The target is an RCK N-terminal domain-containing protein from Marinomonas: MNWLRKIGEQWFLKSKSLPKIIIVGIDTHCYQLAQTLIEHKDAEVVAFIDDEPWTNRTELLGAKVHYPSDMAALVTRKQVRLIIDFDTSEQVPESIQQELQSLPVEQIVLSHAMPQPLTCWRTQILEQLK

The starting antibody Fv, numbered sequentially along each chain: VH: QVQLQESGPGLVKPSETLSLTCTVSGFDIGFGKWHWVRQAPGKGLEWLGVILGPGLTNYNTPFTSRLTISVDTSKNQFSLKLSSVTAADTAVYYCARAEEGALAHWGQGTLVTVSS VL: EIVLTQSPDFQSVTPKEKVTITCRASQSVGNLLHWYQQKPDQSPKLLIKHASTLESGIPSRFSGSGSGTDFTLTINSLEAEDAATYYCQQSTPSIRTFGQGTKLEIK

Modelled complex:
């Protein structure tokens, strides 16, 4: 009985899980990118980052909006693989960037000036995720 | 290099809906935080609201029942609708883009008069 | 709602003098306090963000200081072109608000 339960648990542990990501920003393009990634089952968005207090703890596409100061805890607690940011964003202060550099997480900064930006951004993210 | 330009009718009748459009050039409106501010003649600045993305709006308390802010990324525009207007809504209306909470870029403003 | 109260409402000033305008918030706004200049028939222009950061292209005679509830805008050698109305504005979690304005005129 106990060893059969272990076999069943190993089978469930082999279930594919999506890489976990944080998206910095909640504007229209951040929403569209997150929606695209979710629809194609490329990743699980565990949090969005915004520095406006009135957006904090609201829900967007099944994930909550958090302050930049929460990022290090989220990365550690959720085992986040990739932080996605844009070159138009100024939301993550240098002190928080320094905190993140000590953690086993990658960061990509996407260019806003891309032809067909959603497709190009998705391709770059998939490459970063391996 | 971000430029904002308000457009819309300069005269609106009482009880009707005031409708304005802000056309943005030099920046993709799908990024950023987009604000409306107004100024009654001879008075100070009054913040109306902001849109960050679909369904992500915040309105000043007196306007929560009358104000709608929306974005159209295909036209690179965002808009304001203010329903049930009165003479108290006569003002210059500005669109603006925030950077780090500060309103860094402003349109030139458009006067809307509410009069019979 | 966070009320911003500016002082003075109006000031007649001589060129080359130092001018100080204050803004007091009814609650702490941290450093999320910004200053704007508005000349007659023009849009507001951002001068100072986050209490003390000078916006690009703004003359160095403008400076800002303060945190929490008490903020100051300083013009360290007034020029005739500085005649305008000045507004403070806060961007904390509550509804954004402006101060009532401070009008500067040249003697």
């Amino acid at each position: 009985m106990n060893w059969l339960r272990k076999i069943g648990e190993q089978w469930f542990l082999k279930s594919k899980s999506l890489p976990k990501i944080i998206i910095v920003g909640i504007d229209t393009h951040c929403y569209q990118l997150a929606q695209t990634l979710i629809e194609h089952k490329d990743a699980e968005v565990v949090a969005f980052i915004d520095d406006e207090p009135w957006t904090n703890r609201t829900e967007l596409l099944g994930a909550k909006v958090h302050y930049p100061s929460d990022m290090a805890a989220l990365v550690t607690r959720k085992q986040v693989r990739l932080i996605i940011d844009f070159d138009t964003s100024e939301q993550v202060p240098e002190s928080i960037q320094q905190e993140l550099q000590s953690l086993p997480v990658e960061q990509i900064v996407l260019s806003h000036a891309m032809p067909q930006p959603l497709t190009c951004w998705r391709t770059q993210i998939l490459e970063q995720l391996k | 290099q971000v430029q904002l330009q308000e457009s819309g009718p300069g005269l609106v009748k009482p009880s009707e809906t005031l409708s304005l459009t802000c056309t943005v050039s030099g920046f993709d409106i799908g990024f950023g935080k987009w604000h409306w501010v107004r100024q009654a003649p001879g008075k100070g600045l009054e913040w109306l609201g902001v849109i960050l993305g679909p369904g992500l709006t915040n309105y000043n308390t007196p306007f929560t029942s009358r104000l709608t802010i929306s974005v159209d990324t295909s036209k690179n525009q965002f808009s304001l609708k203010l329903s049930s207007v009165t003479a108290a809504d006569t003002a210059v209306y500005y669109c603006a883009r925030a950077e780090e909470g500060a309103l860094a870029h402003w349109g030139q403003g458009t006067l809307v008069t509410v009069s019979s | 709602e966070i009320v911003l109260t500016q002082s003075p409402d109006f000031q007649s000033v001589t060129p080359k003098e130092k001018v100080t305008i204050t803004c007091r918030a009814s609650q702490s706004v941290g450093n999320l306090l910004h200053w704007y200049q508005q000349k007659p028939d023009q849009s507001p222009k951002l001068l100072i963000k986050h209490a003390s950061t000078l916006e690009s292209g703004i003359p160095s005679r403008f400076s800002g200081s303060g945190s929490g509830t008490d903020f100051t805008l300083t013009i360290n050698s007034l020029e005739a072109e500085d005649a305008a109305t000045y507004y403070c504005q806060q961007s904390t979690p509550s509804i954004r608000t402006f101060g009532q304005g401070t009008k500067l005129e040249i003697k």

All structures and binding outcomes here are computational estimates, and none has been measured.

Trial 1 puts leucine in place of heavy Phe31, whose ring rests against target Asp27, His29, Phe86, His112 and Trp121. Here's the takeaway for this mutation: predicted binding deteriorates, so the starting design remains the parent, the best design so far. The variant has no reliable modelled pose, though leucine may fill less of the space the ring occupied.

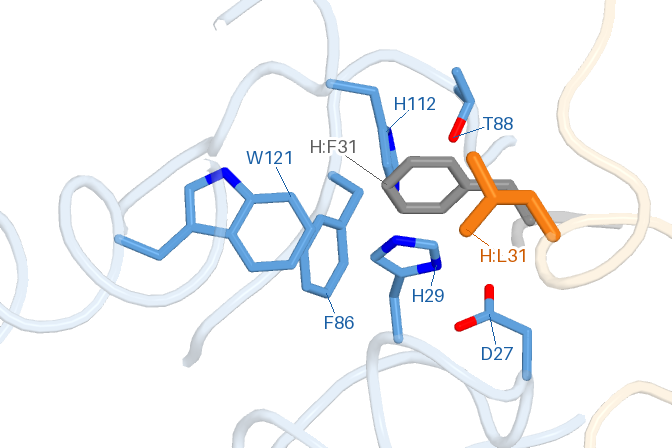
Leucine (orange) in place of heavy Phe31 (gray), with target residues including His29, Phe86 and Trp121 in blue. These views use one predicted model apiece and draw its polar contacts as dashes; the text goes by what most predictions agree on, which may be fewer bonds.

Trial 2 puts tyrosine in place of both heavy Asp28, which hydrogen-bonds to target His29, and heavy Gly53, which grazes target Ile26, Asp27 and Thr28. Introduced into the parent, the pair produces a loss in predicted binding. Where the rings would sit is uncertain, and either could be responsible.

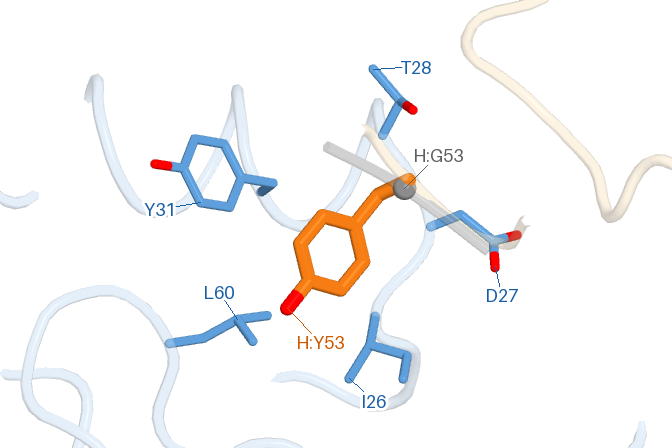
Tyrosine in place of heavy Gly53, with target Ile26, Asp27 and Thr28.

Trial 3 tries methionine in place of heavy Gly30 and asparagine in place of heavy Leu52. The glycine makes backbone hydrogen bonds with target Thr28 and His29, while the leucine lies against target Ile26 and Trp54 and bonds to Thr28 through its backbone. The prediction flags this pair as probably looser than the parent. No dependable pose emerges, but a polar amide is plausibly a poor match for that hydrophobic patch.

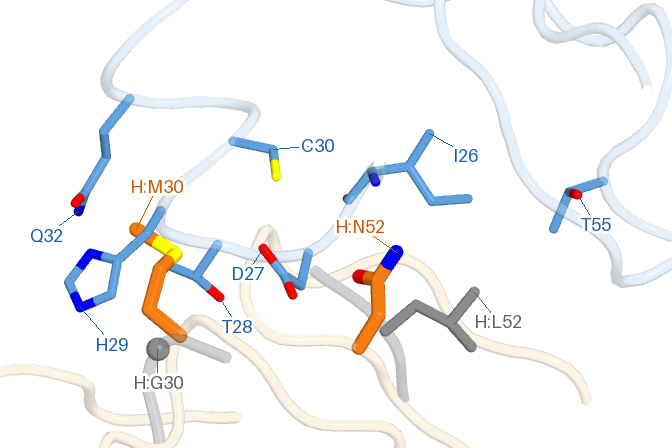
Asparagine at heavy 52 and methionine at heavy 30, overlaid on the parent's pose, with target Ile26, Thr28 and His29.

Trial 4 puts lysine in place of heavy Leu52 and phenylalanine in place of heavy Asn58. Both old residues touch target Trp54. Bearing these mutations, the antibody is predicted to bind less strongly. Its contacts cannot be placed with confidence, though burying a charge beside the tryptophan could be costly.

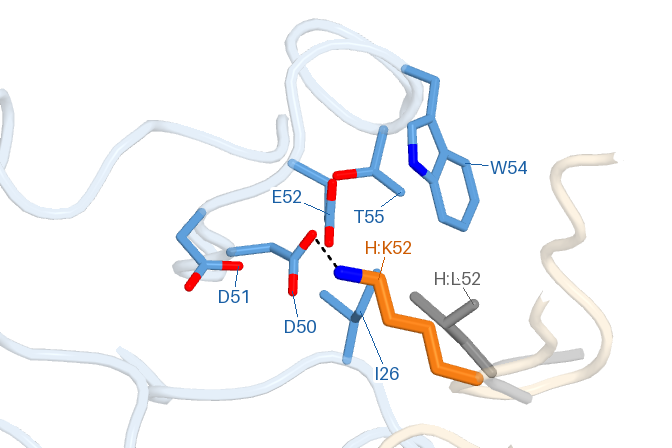
Lysine in place of heavy Leu52, with target Ile26, Asp50 and Trp54.

Trial 5 again uses phenylalanine in place of heavy Asn58, beside target Trp54, now with aspartate in place of heavy Gly30, the backbone partner of target Thr28 and His29. The takeaway: computed binding deteriorates. The pose is too uncertain to show why, but glycine may allow a loop shape that other residues resist.

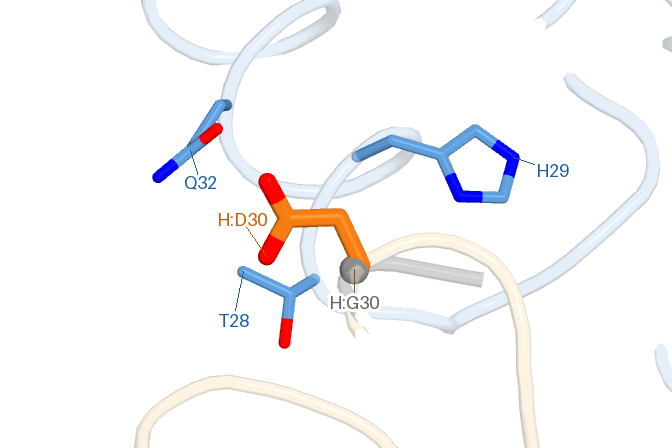
Aspartate in place of heavy Gly30, with target Thr28, His29 and Gln32.

Trial 6 puts serine in place of light Pro93, a CDR-L3 residue that leans on target Pro53. Introduced into the parent, it produces a large gain in predicted binding and is carried forward. The serine itself makes no lasting target contact. Elsewhere, the heavy Gly53 backbone gains a hydrogen bond to target Thr28, heavy Pro54 leaves that threonine, and heavy Leu56 shifts from target Leu60 to Trp54. Removing a rigid proline may let the loops settle differently.

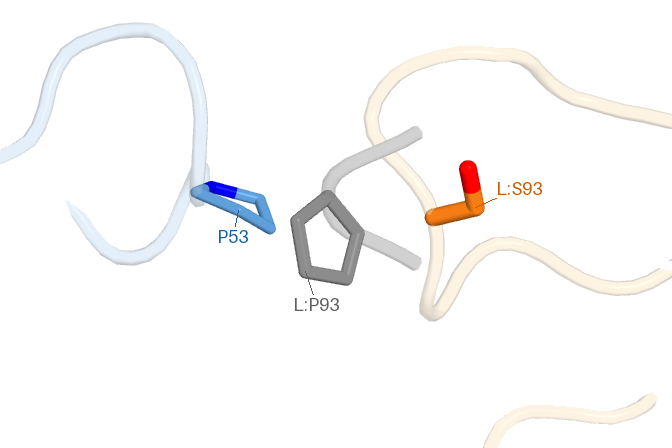
Serine in place of light Pro93, with target Pro53.

Trial 7 combines arginine in place of heavy Gly30 with phenylalanine in place of heavy Lys33. The glycine still bonds to the target backbone, and the lysine forms salt bridges with target Asp50, Asp51 and Glu52. This pair is flagged as probably far looser than the parent in the prediction. No trustworthy pose results, but phenylalanine cannot pair with acids, and arginine may crowd the glycine's site.

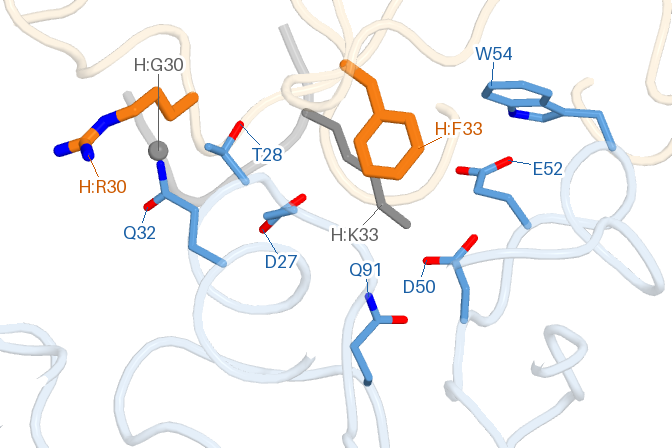
Phenylalanine at heavy 33 and arginine at heavy 30, with target Thr28, Asp50 and Glu52.

Trial 8 puts threonine in place of heavy Gly30 and lysine in place of heavy Gly53. Both glycines hydrogen-bond to target Thr28 through their backbones. Bearing these mutations, the antibody is expected to bind far less strongly. Its placement is unresolved, though added side chains could obstruct the close approach those bonds need.

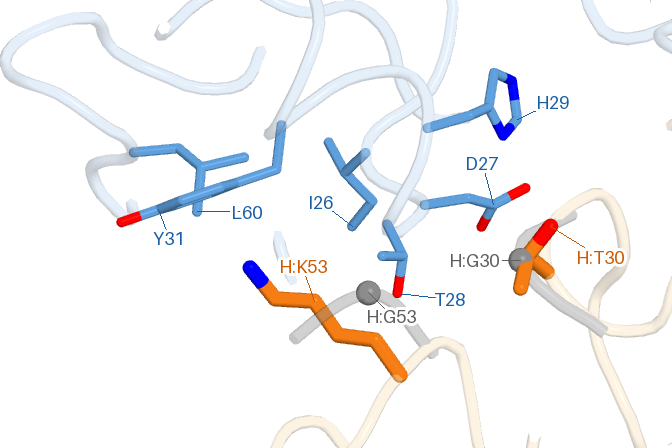
Threonine at heavy 30 and lysine at heavy 53, with target Ile26, Thr28 and His29.

Trial 9 tries glutamine in place of heavy Gly53, bonded to target Thr28, and leucine in place of light Ser94, which touches target Trp54 and hydrogen-bonds to its backbone. Here's the takeaway: modelled binding deteriorates. The glutamine bonds to the target Ile26 backbone and contacts Thr28 and Tyr31, while the leucine still touches Trp54. Both original hydrogen bonds are gone, and the new contacts apparently do not compensate.

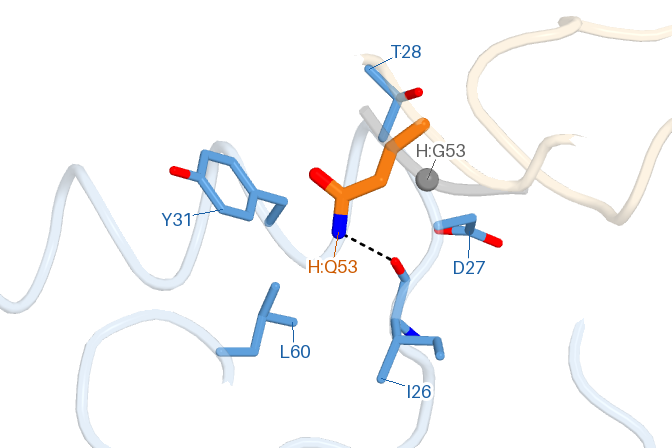
Glutamine in place of heavy Gly53, with target Ile26, Thr28 and Tyr31.

Trial 10 puts lysine in place of heavy Gly32, whose backbone hydrogen-bonds to target Asp27. Introduced into the parent, it produces essentially no net change in predicted binding and is not kept. The lysine lies against target Thr88 and bonds to its backbone instead, which looks like an even trade.

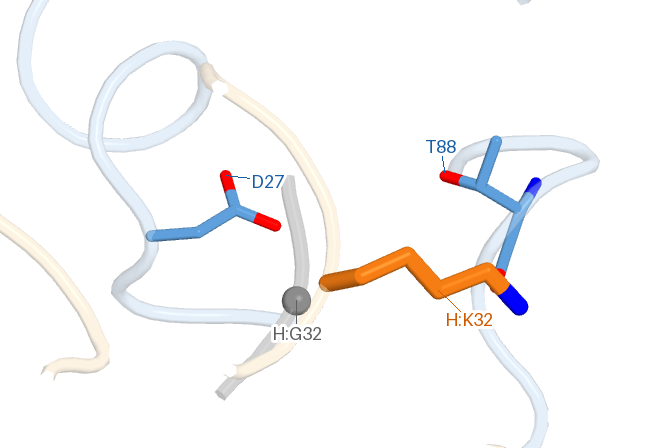
Lysine in place of heavy Gly32, with target Asp27 and Thr88.

Trial 11 pairs leucine in place of heavy Phe31 with arginine in place of heavy Gly101. The phenylalanine sits among target Asp27, His29, Phe86, His112 and Trp121, while the glycine, in CDR-H3, has no consistent target contact. The prediction flags this variant as probably tighter, and it becomes the parent.

The arginine forms salt bridges with target Asp51 and Glu52 and bonds to the Asp51 backbone. The leucine keeps the ring's contacts except target Phe86 and Trp121. Nearby, heavy Gly30 and Pro54 gain contacts around target Thr28, as heavy Phe27 and Asp28 lose their hold on the target. Since leucine alone fared worse in trial 1, the added charge pairing is the likelier benefit, although that parent was different and the arginine is not tested alone.

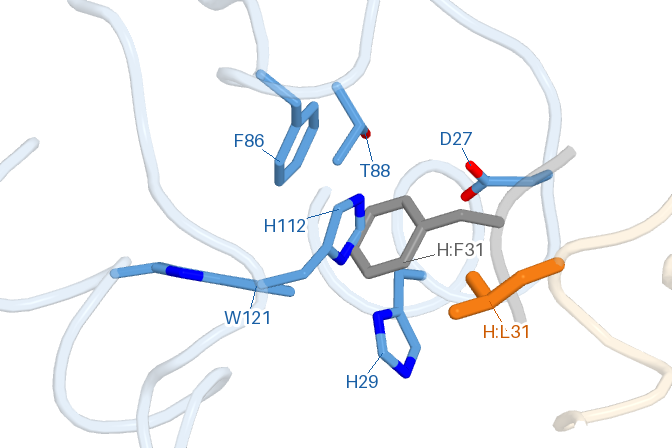
Leucine in place of heavy Phe31, with target Asp27, His29 and His112.

Trial 12 puts asparagine in place of heavy Lys33, now bridged only to target Asp50, and valine in place of heavy Leu52, against target Ile26 and Trp54. Bearing both, the antibody binds with about the same predicted strength, and the parent stays. The salt bridge disappears, while valine keeps the hydrophobic contacts and adds target Asp27. Neighbouring contacts also shift, so gains and losses may cancel.

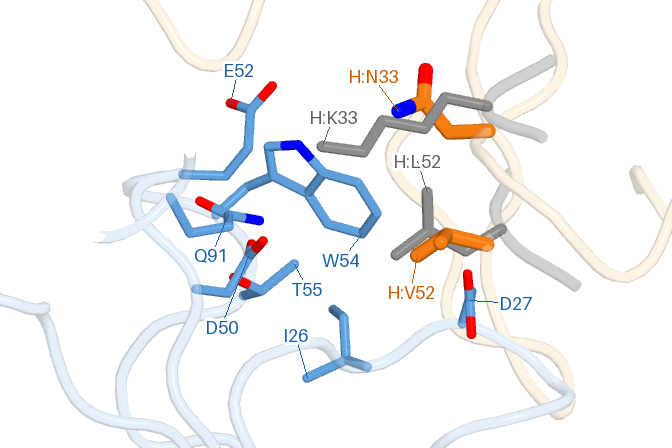
Valine at heavy 52 and asparagine at heavy 33, with target Ile26, Asp50 and Trp54.

Trial 13 tries isoleucine in place of heavy Pro54, which touches target Asp27, Thr28 and Tyr31, and alanine in place of light Thr92, which only brushes target Pro53. The takeaway for this pair: predicted binding improves greatly, and both mutations are carried forward. Isoleucine keeps the proline's contacts and reaches target Ile26 and Leu60, the latter released by heavy Leu56. The alanine stays peripheral. Fuller hydrophobic packing is a plausible reason, though neither mutation is isolated.

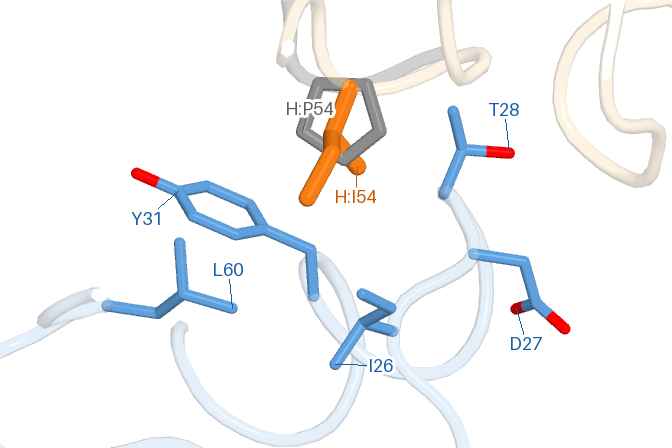
Isoleucine in place of heavy Pro54, with target Ile26, Tyr31 and Leu60.

Trial 14 puts serine in place of heavy Leu56, which rests on target Trp54 and Thr58, and glutamate in place of light Ala92, at the edge of target Pro53. Introduced into the parent, they produce a large loss in predicted binding. Serine touches only Trp54, and glutamate hardly meets the target. Heavy Ile54 loses target Ile26 and Leu60, and heavy Arg101 no longer presses against target Glu52, although heavy Lys33 gains a salt bridge there. The leucine may have supported the neighbouring packing, and glutamate may be unwelcome near the target's acidic loop.

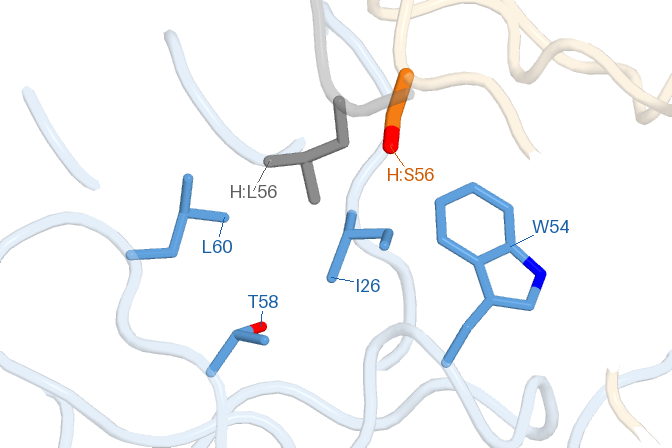
Serine in place of heavy Leu56, with target Trp54, Thr58 and Leu60.

The best design overall comes from trial 13 and is predicted to bind far better than the start. It carries heavy Leu31, Ile54 and Arg101 with light Ala92 and Ser93: VH: QVQLQESGPGLVKPSETLSLTCTVSGFDIGLGKWHWVRQAPGKGLEWLGVILGIGLTNYNTPFTSRLTISVDTSKNQFSLKLSSVTAADTAVYYCARAEERALAHWGQGTLVTVSS VL: EIVLTQSPDFQSVTPKEKVTITCRASQSVGNLLHWYQQKPDQSPKLLIKHASTLESGIPSRFSGSGSGTDFTLTINSLEAEDAATYYCQQSASSIRTFGQGTKLEIK

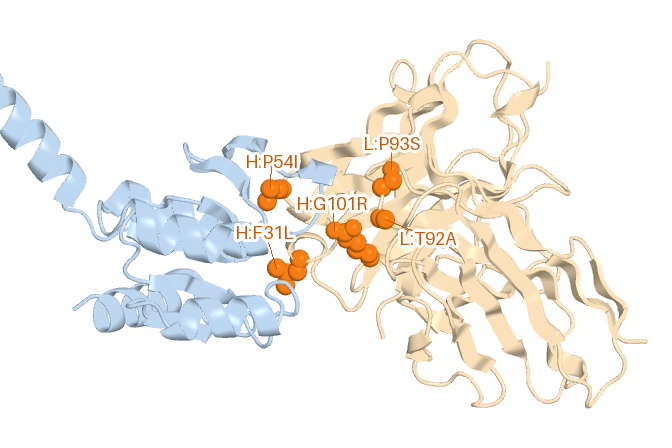
The final complex, with the target pale blue, the antibody pale orange and side chains that differ from the start as orange spheres.

For this target, the predictions favor aliphatic side chains at heavy 52, 54 and 56, covering target Ile26, Tyr31, Trp54 and Leu60, with another hydrophobic residue at heavy 31 against target His29 and His112. They also favor positive charge facing target Asp50, Asp51 and Glu52, supplied by heavy Arg101, light Arg96 and heavy Lys33, though the lysine appears replaceable in at least one combination. Serine is preferred to proline at light 93, and light Ser94 supplies a hydrogen bond to target Trp54.

The predictions lean toward keeping glycine at heavy 30 and 53, close to target Thr28, and away from polar residues at heavy 52 or 56, phenylalanine at heavy 33 or 58, and glutamate at light 92. Those cautions all come from paired mutations, so the cost of each one alone remains uncertain.